The starting design is a 91-residue minibinder whose three helices lie against a largely hydrophobic surface of integration host factor subunit alpha, from Pseudomonadota.

Target: MSETLTRADLSEAIYSEVGISKVESSQIVDQIFEEMILELVDGNSVKLSSFGSFMVRQKKERIGRNPKTKEEAVIDARRVVVFRASKELKNKIVNE

Starting binder: GRREALEAFNAFLDAAEEKAKGGGSAKELLKEFFKLMGKMAPLFTKLVEKRTKAKKGEETEEIKKEIKEIAKQLLTKFSELAKILIKLLKS

The two are predicted to dock like this:
């Protein structure tokens, strides 16, 4: 199947598995994406079931060192998004 | 809340995770899932930063273009995620 059909396939799969509401197939994917972004912009985490969460972390201003040149530079404070895998996911992908 | 779409997505993820518990061959799909999450996180970082500036009234045409471009990259990753999840459901 081509890559252009995966949005429709995902919408269909969500509707088929959950059946909680009828939403136009092209819009539910965009709505999922927008809702994720809005949560992260507000500083909240976005949970992905028992797989893990996207989290917003505040990085404080610090001194960084270029590993190649050993030069130090100030790294400004900022917010970063990280994915924290659950213990369950880590167990499934590391060992049998 | 008003997070109906995200809640529906999470219910779908629950179904995919349940199938992965029963499948011995789901490991490679879960590795791809984790790798994909690692690729999406920095794109989310950039998008969060630019969306925050736009909300503060600092939106320029350049920031609008950057938001659109990053969003396209994220939606491509989201399509790849969908393929993985659908495969997990069928495993």
């Amino acid at each position: 199947m081509s890559e252009t059909l995966t949005r429709a396939d995902l919408s269909e799969a969500i509707y088929s598995e959950v059946g909680i509401s009828k939403v136009e197939s092209s819009q539910i994917v965009d709505q999922i994406f927008e809702e994720m972004i809005l949560e992260l912009v507000d500083g909240n985490s976005v949970k992905l079931s028992s797989f893990g969460s996207f989290m917003v972390r505040q990085k404080k201003e610090r001194i960084g060192r270029n590993p190649k040149t050993k030069e130090e530079a100030v790294i400004d404070a900022r917010r970063v998004v990280v994915f924290r895998a659950s213990k369950e996911l880590k167990n499934k992908i590391v060992n049998e | 809340g008003r997070r109906e779409a995200l809640e529906a997505f999470n219910a779908f993820l629950d179904a995919a995770e349940e199938k992965a518990k029963g499948g011995g061959s789901a490991k490679e799909l879960l590795k791809e899932f984790f790798k994909l999450m690692g690729k999406m996180a920095p794109l989310f970082t950039k998008l969060v930063e630019k969306r925050t500036k736009a909300k503060k009234g600092e939106e320029t045409e350049e920031i609008k273009k950057e938001i659109k471009e990053i969003a396209k990259q994220l939606l491509t990753k989201f399509s790849e995620l969908a393929k993985i999840l659908i495969k997990l459901l069928k495993s």

Helix 1 sets Phe9 against target Ile32 and Leu48, and Phe12 against the target's first helix. Helix 2 rests Phe34 and Phe44 where target strands meet helices, while helix 3 brings Phe78 to target Leu10, Val29 and Ile32.

All structures and effects here come from computed predictions, with nothing measured. Each round mutates the reference, meaning the best design so far. Residues belong to the binder unless marked as the target's.

## Round 1

Does Arg2Gln + Glu4Ala + Phe12Lys + Phe34Ile count as a gain in binding?

Result: No, predicted binding falls sharply. Lys12 gives up the ring's packing against target Leu10, Ala13 and Ile14, and Ile34 misses target Phe83. Both mutations plausibly leave hydrophobic surface poorly covered.

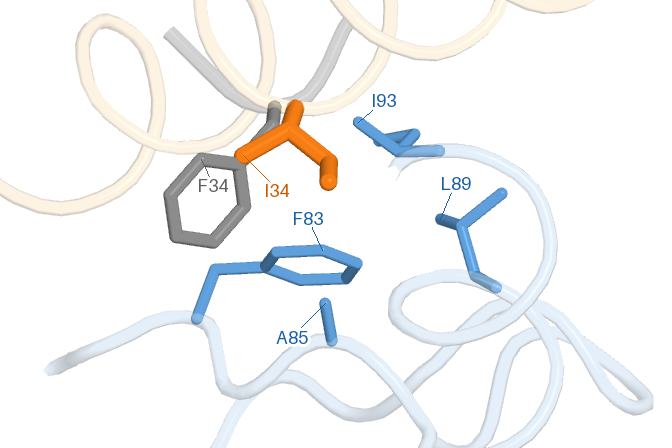
Phe34Ile, old side chain gray and new orange, with target Phe83, Ala85, Leu89 and Ile93 in blue. Here and below, any dashes link polar atoms that lie close in one sampled model; the text counts only contacts that most of the models share.

## Round 2

Is binding impaired by Phe9Trp + Lys27Arg + Ala41Ile + Phe78Met?

Result: Yes, severely in the prediction. All four positions previously touched the target, but the mutant cannot be placed reliably, so contacts offer no explanation.

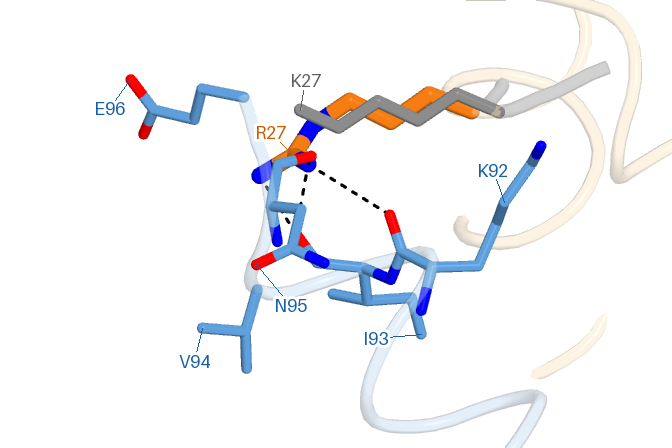
Lys27Arg with target Lys92 through Glu96.

## Round 3

Is binding increased, decreased or unchanged by Ala8Val + Leu75Ser + Phe78Tyr?

Result: Increased, as modelled, and this becomes the reference. Val8 nestles against target Val18 and Ile28. Tyr78 keeps the old ring's partners, adds target Arg7 and Phe33, and hydrogen-bonds to target Val29's backbone. These gains may outweigh losing Leu75's contact with target Phe33.

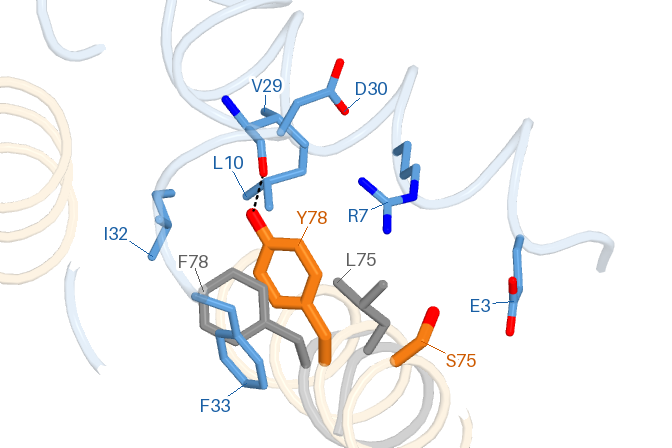
Phe78Tyr and Leu75Ser with target Arg7, Val29 and Phe33.

## Round 4

How does affinity respond to Ala5Gly + Leu6Asp + Val8Ala + Phe9Leu?

Result: Predicted affinity decreases greatly. No trustworthy arrangement emerges. Possibly helix 1 loses too much hydrophobic bulk, or Asp6 is repelled by target Glu35, which Leu6 lay against.

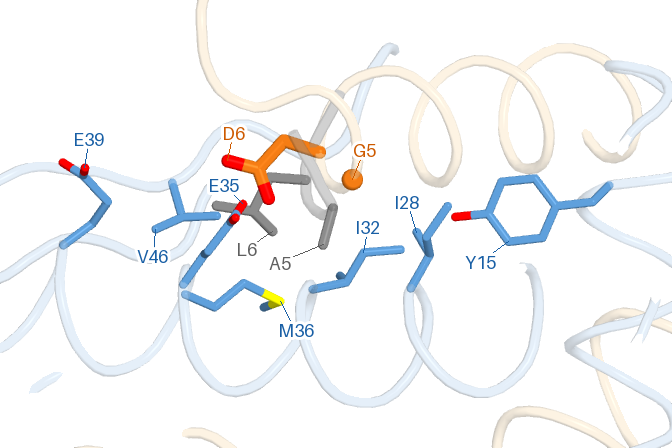
Ala5Gly and Leu6Asp with target Ile32, Glu35 and Met36.

## Round 5

Does Glu4Asp + Phe9Leu + Phe12Ile + Leu13Met affect binding?

Result: It seems to: computed binding weakens. Leu9 keeps target Ile32 but loses target Met36 and Leu48, and Ile12 holds only target Ile14. These smaller side chains probably fill the space less well than the rings.

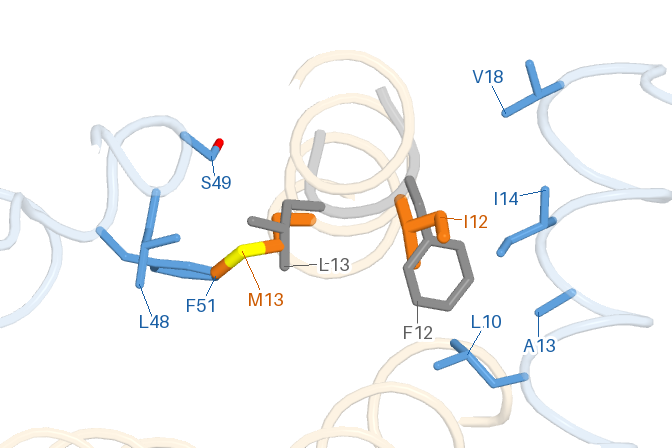
Phe12Ile and Leu13Met with target Ile14, Leu48 and Phe51.

## Round 6

What does Lys31Leu + Phe34His + Phe44Val + Ala82Lys do to affinity?

Result: It lowers predicted affinity steeply. Phe44 spanned target Met36, Ile37, Leu40, Phe54 and Val81; valine reaches only the last. The more polar His34 loses target Phe83 and Ile93. Thinner hydrophobic packing is a likely cause.

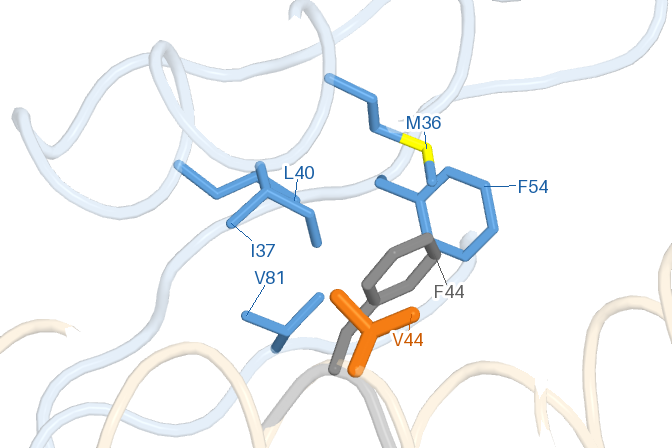
Phe44Val with target Met36, Ile37, Leu40, Phe54 and Val81.

## Round 7

Should Val8Ile + Thr45Leu + Thr52Phe be considered a gain-of-binding variant?

Result: No, a large loss is predicted. The binder's placement is too uncertain to show why. Thr52 had hydrogen-bonded to target Arg79, something a phenylalanine side chain cannot reproduce.

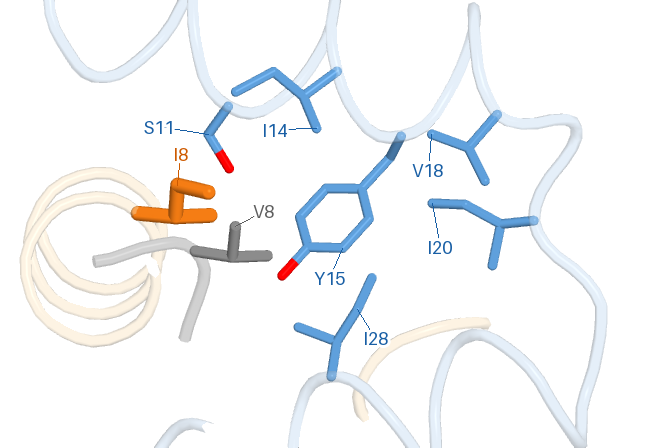
Val8Ile with target Val18, Ile20 and Ile28.

## Round 8

Does Glu4Phe + Lys31His + Met37Phe + Arg51Ile impair binding?

Result: Yes, modelled binding suffers badly. Phe4 packs against target Ile28 and Phe37 adds target Leu48, but Ile51 forfeits a salt bridge to target Glu34 and contact with target Ile37. The added rings apparently cannot offset losses here and elsewhere.

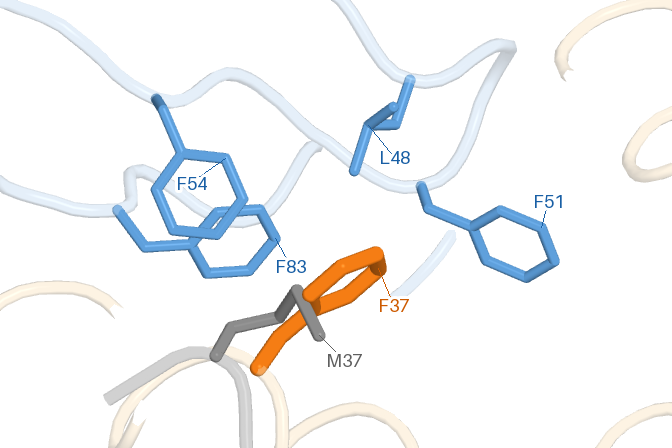
Met37Phe with target Leu48, Phe51, Phe54 and Phe83.

## Round 9

Does Arg2Gln + Ala5Asp + Phe34Tyr + Phe44His leave binding increased, decreased or unchanged?

Result: Greatly decreased in the prediction. Asp5 puts negative charge beside target Glu35, Tyr34 loses target Leu89, and His44 loses target Met36 and Ile37. Repulsion and added polarity at greasy sites may both contribute.

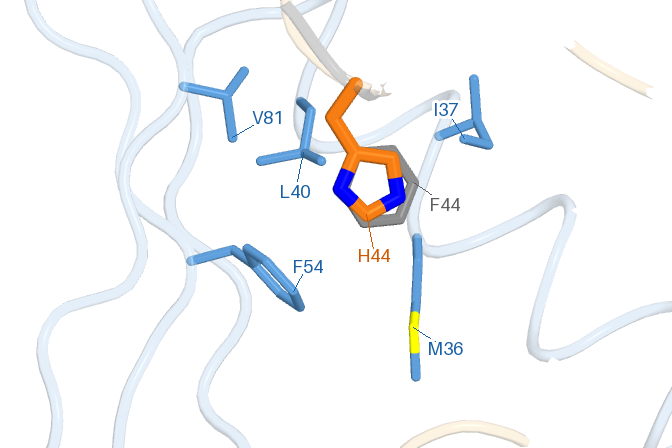
Phe44His with target Met36, Ile37 and Phe54.

## Round 10

What is the effect of Gly1Met + Asn10Asp + Phe33Val + Ala41Gly on affinity?

Result: Computed affinity drops a long way. Asp10 loses asparagine's hydrogen bond to target Lys47's backbone, perhaps because its side chain cannot donate one. Val33 loses target Leu89. Gly41 sheds packing against target Phe54 and Val82, and may loosen its helix.

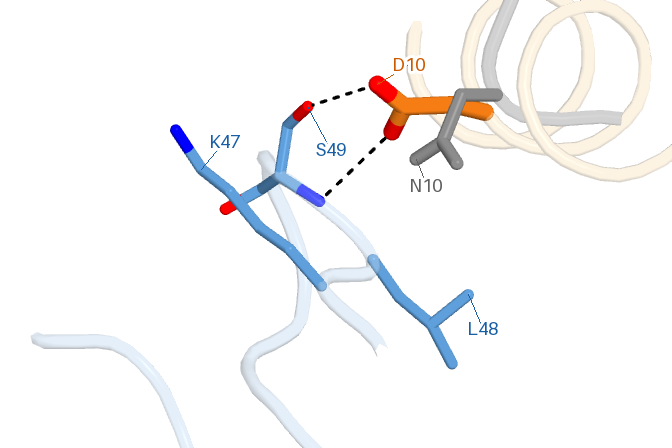
Asn10Asp with target Lys47, Leu48 and Ser49.

## Round 11

Does Met37Pro + Phe44Ser + Ala82Leu change binding?

Result: Apparently so: predicted binding is far weaker. There is no dependable complex to inspect, but proline could distort helix 2, and serine lacks Phe44's hydrophobic reach.

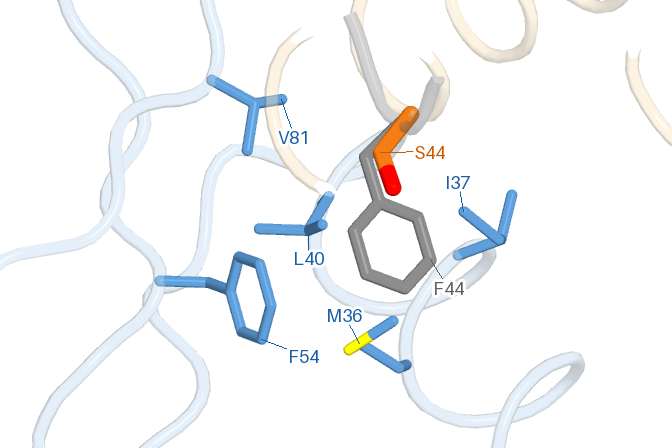
Phe44Ser with target Leu40, Phe54 and Val81.

## Round 12

What does Phe9Trp + Phe33Glu + Ser79Asn do to affinity?

Result: Nothing meaningful; predicted affinity holds steady and the reference stays. Trp9 trades target Leu48 for target Leu10 and Ile14, Glu33 loses target Leu89, and Asn79 hydrogen-bonds to target Arg7. Gains may balance losses, and Trp9 alone seems unlikely to explain round 2.

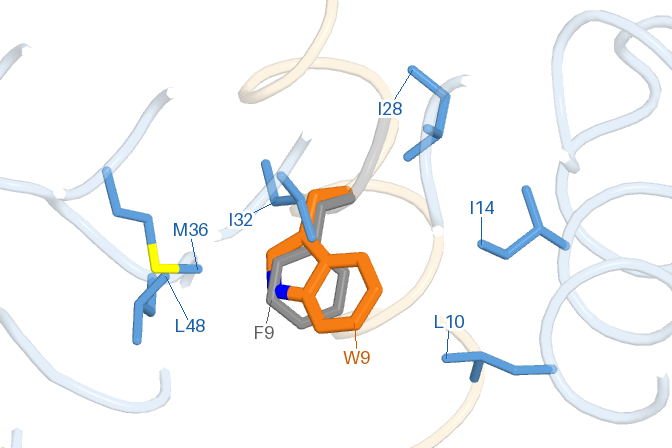
Phe9Trp with target Leu10, Ile14, Ile32 and Leu48.

## Round 13

Is Leu6Lys + Phe9Leu + Lys27Leu a gain-of-binding variant?

Result: No, it is expected to bind far more weakly. Its position on the target is unresolved. Leu6 and Phe9 had shared target Met36, so disrupting that hydrophobic cluster is one possibility.

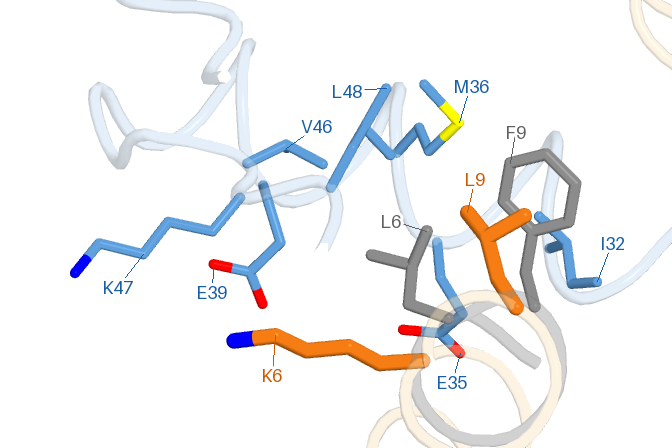
Leu6Lys and Phe9Leu with target Ile32, Met36 and Val46.

## Round 14

Is binding impaired by Lys31Gln + Phe33Leu + Ala82Leu?

Result: Yes, modelled binding is impaired. Gln31 adds a hydrogen bond to target Ile93's backbone, and Leu82 retains target Leu10. Leu33 loses target Leu89, but so did Glu33 in a neutral round, leaving the cause unclear.

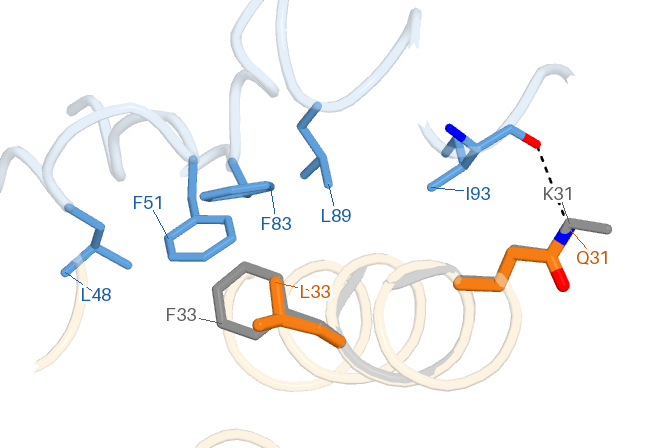
Phe33Leu and Lys31Gln with target Phe51, Leu89 and Ile93.

## Round 15

Is binding increased, decreased or unchanged with Ala15Ser + Glu17Met + Thr52Asp + Ser79Asp?

Result: Predicted binding increases, and all four mutations join the reference. Asp52 turns a hydrogen bond with target Arg79 into a salt bridge. Asp79 forms another with target Arg7, despite sitting near negatively charged target Glu3. Ser15 now hydrogen-bonds to target Glu17. Met17 exchanges a salt bridge to target Lys92 for broader packing across target Ser50, Phe51, Glu88 and Lys92. Charge pairing and packing may both help, though no single mutation can claim the gain.

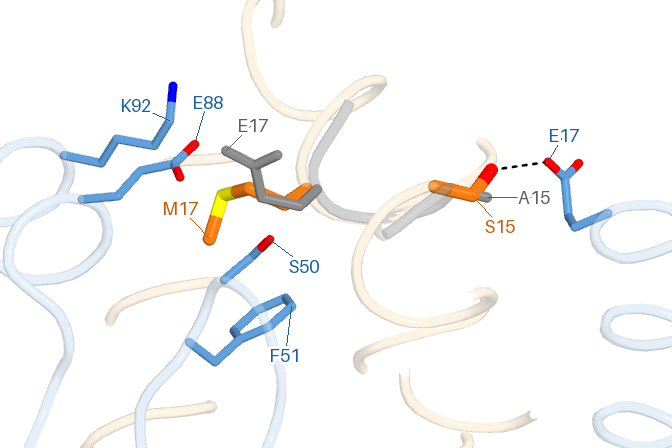
Glu17Met and Ala15Ser with target Glu17, Ser50, Phe51, Glu88 and Lys92.

## Round 16

How does Leu6Ile + Ala11Gln + Phe12Leu + Ile86Val influence affinity?

Result: There is no discernible effect on computed affinity, so the reference stands. Leu12 and Val86 lose target Leu10, but all four positions keep their other partners, which may be enough.

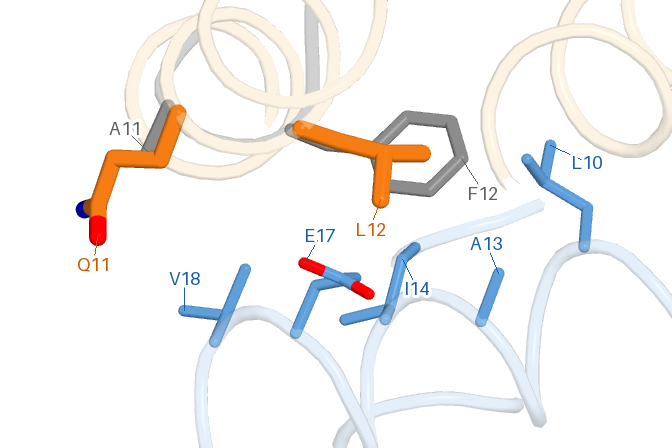
Phe12Leu and Ala11Gln with target Ala13, Ile14 and Val18.

## Round 17

Does Phe12Leu + Ala20Leu + Lys90Arg affect binding?

Result: It doesn't appear to in the prediction, and the reference is kept. Leu20 and Arg90 merely graze the target. Leu12 again retains target Ala13, Ile14 and Glu17, suggesting that this site needs suitable hydrophobic shape more than a ring.

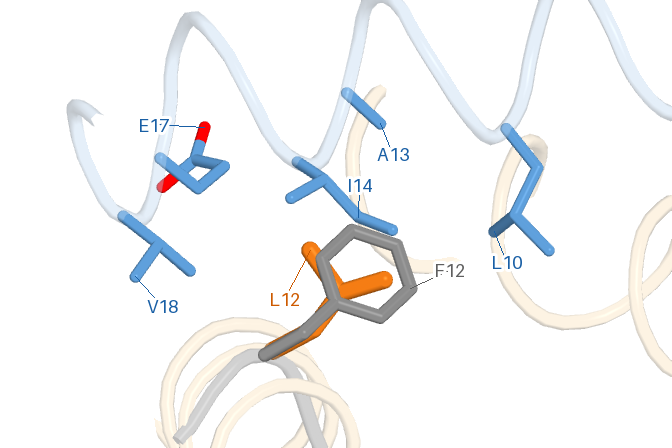
Phe12Leu with target Leu10, Ala13, Ile14 and Glu17.

## What the target wants

The best design comes from round 15 and is predicted to bind far better than the start. It carries Ala8Val + Ala15Ser + Glu17Met + Thr52Asp + Leu75Ser + Phe78Tyr + Ser79Asp.

Final binder: GRREALEVFNAFLDSAMEKAKGGGSAKELLKEFFKLMGKMAPLFTKLVEKRDKAKKGEETEEIKKEIKEIAKQLSTKYDELAKILIKLLKS

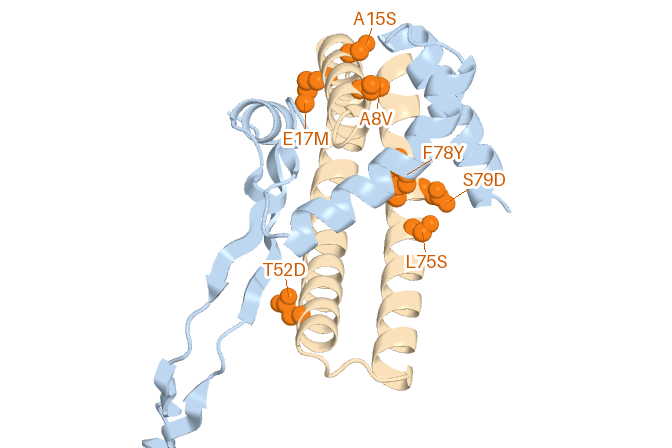
The final complex, target pale blue and binder pale orange, with side chains that differ from the start as orange spheres.

Because mutations came in groups, lessons about single positions are inferences. The predictions favor a hydrophobic core, with Phe34 against target Phe83 and Phe44 against target Leu40, Phe54 and Val81. They prefer an aromatic at binder position 9, phenylalanine or leucine at 12, leucine or isoleucine at 6, and valine at 8. Tyr78 offers both packing and a hydrogen bond.

Around that core, they favor aspartates at 52 and 79 facing target arginines, hydrogen-bond donors at 10 and 15, and flexible methionine at 17. They disfavor smaller or more polar replacements for Phe34 and Phe44, charges at 5, 6 or 12, and proline or glycine within the contacting helices.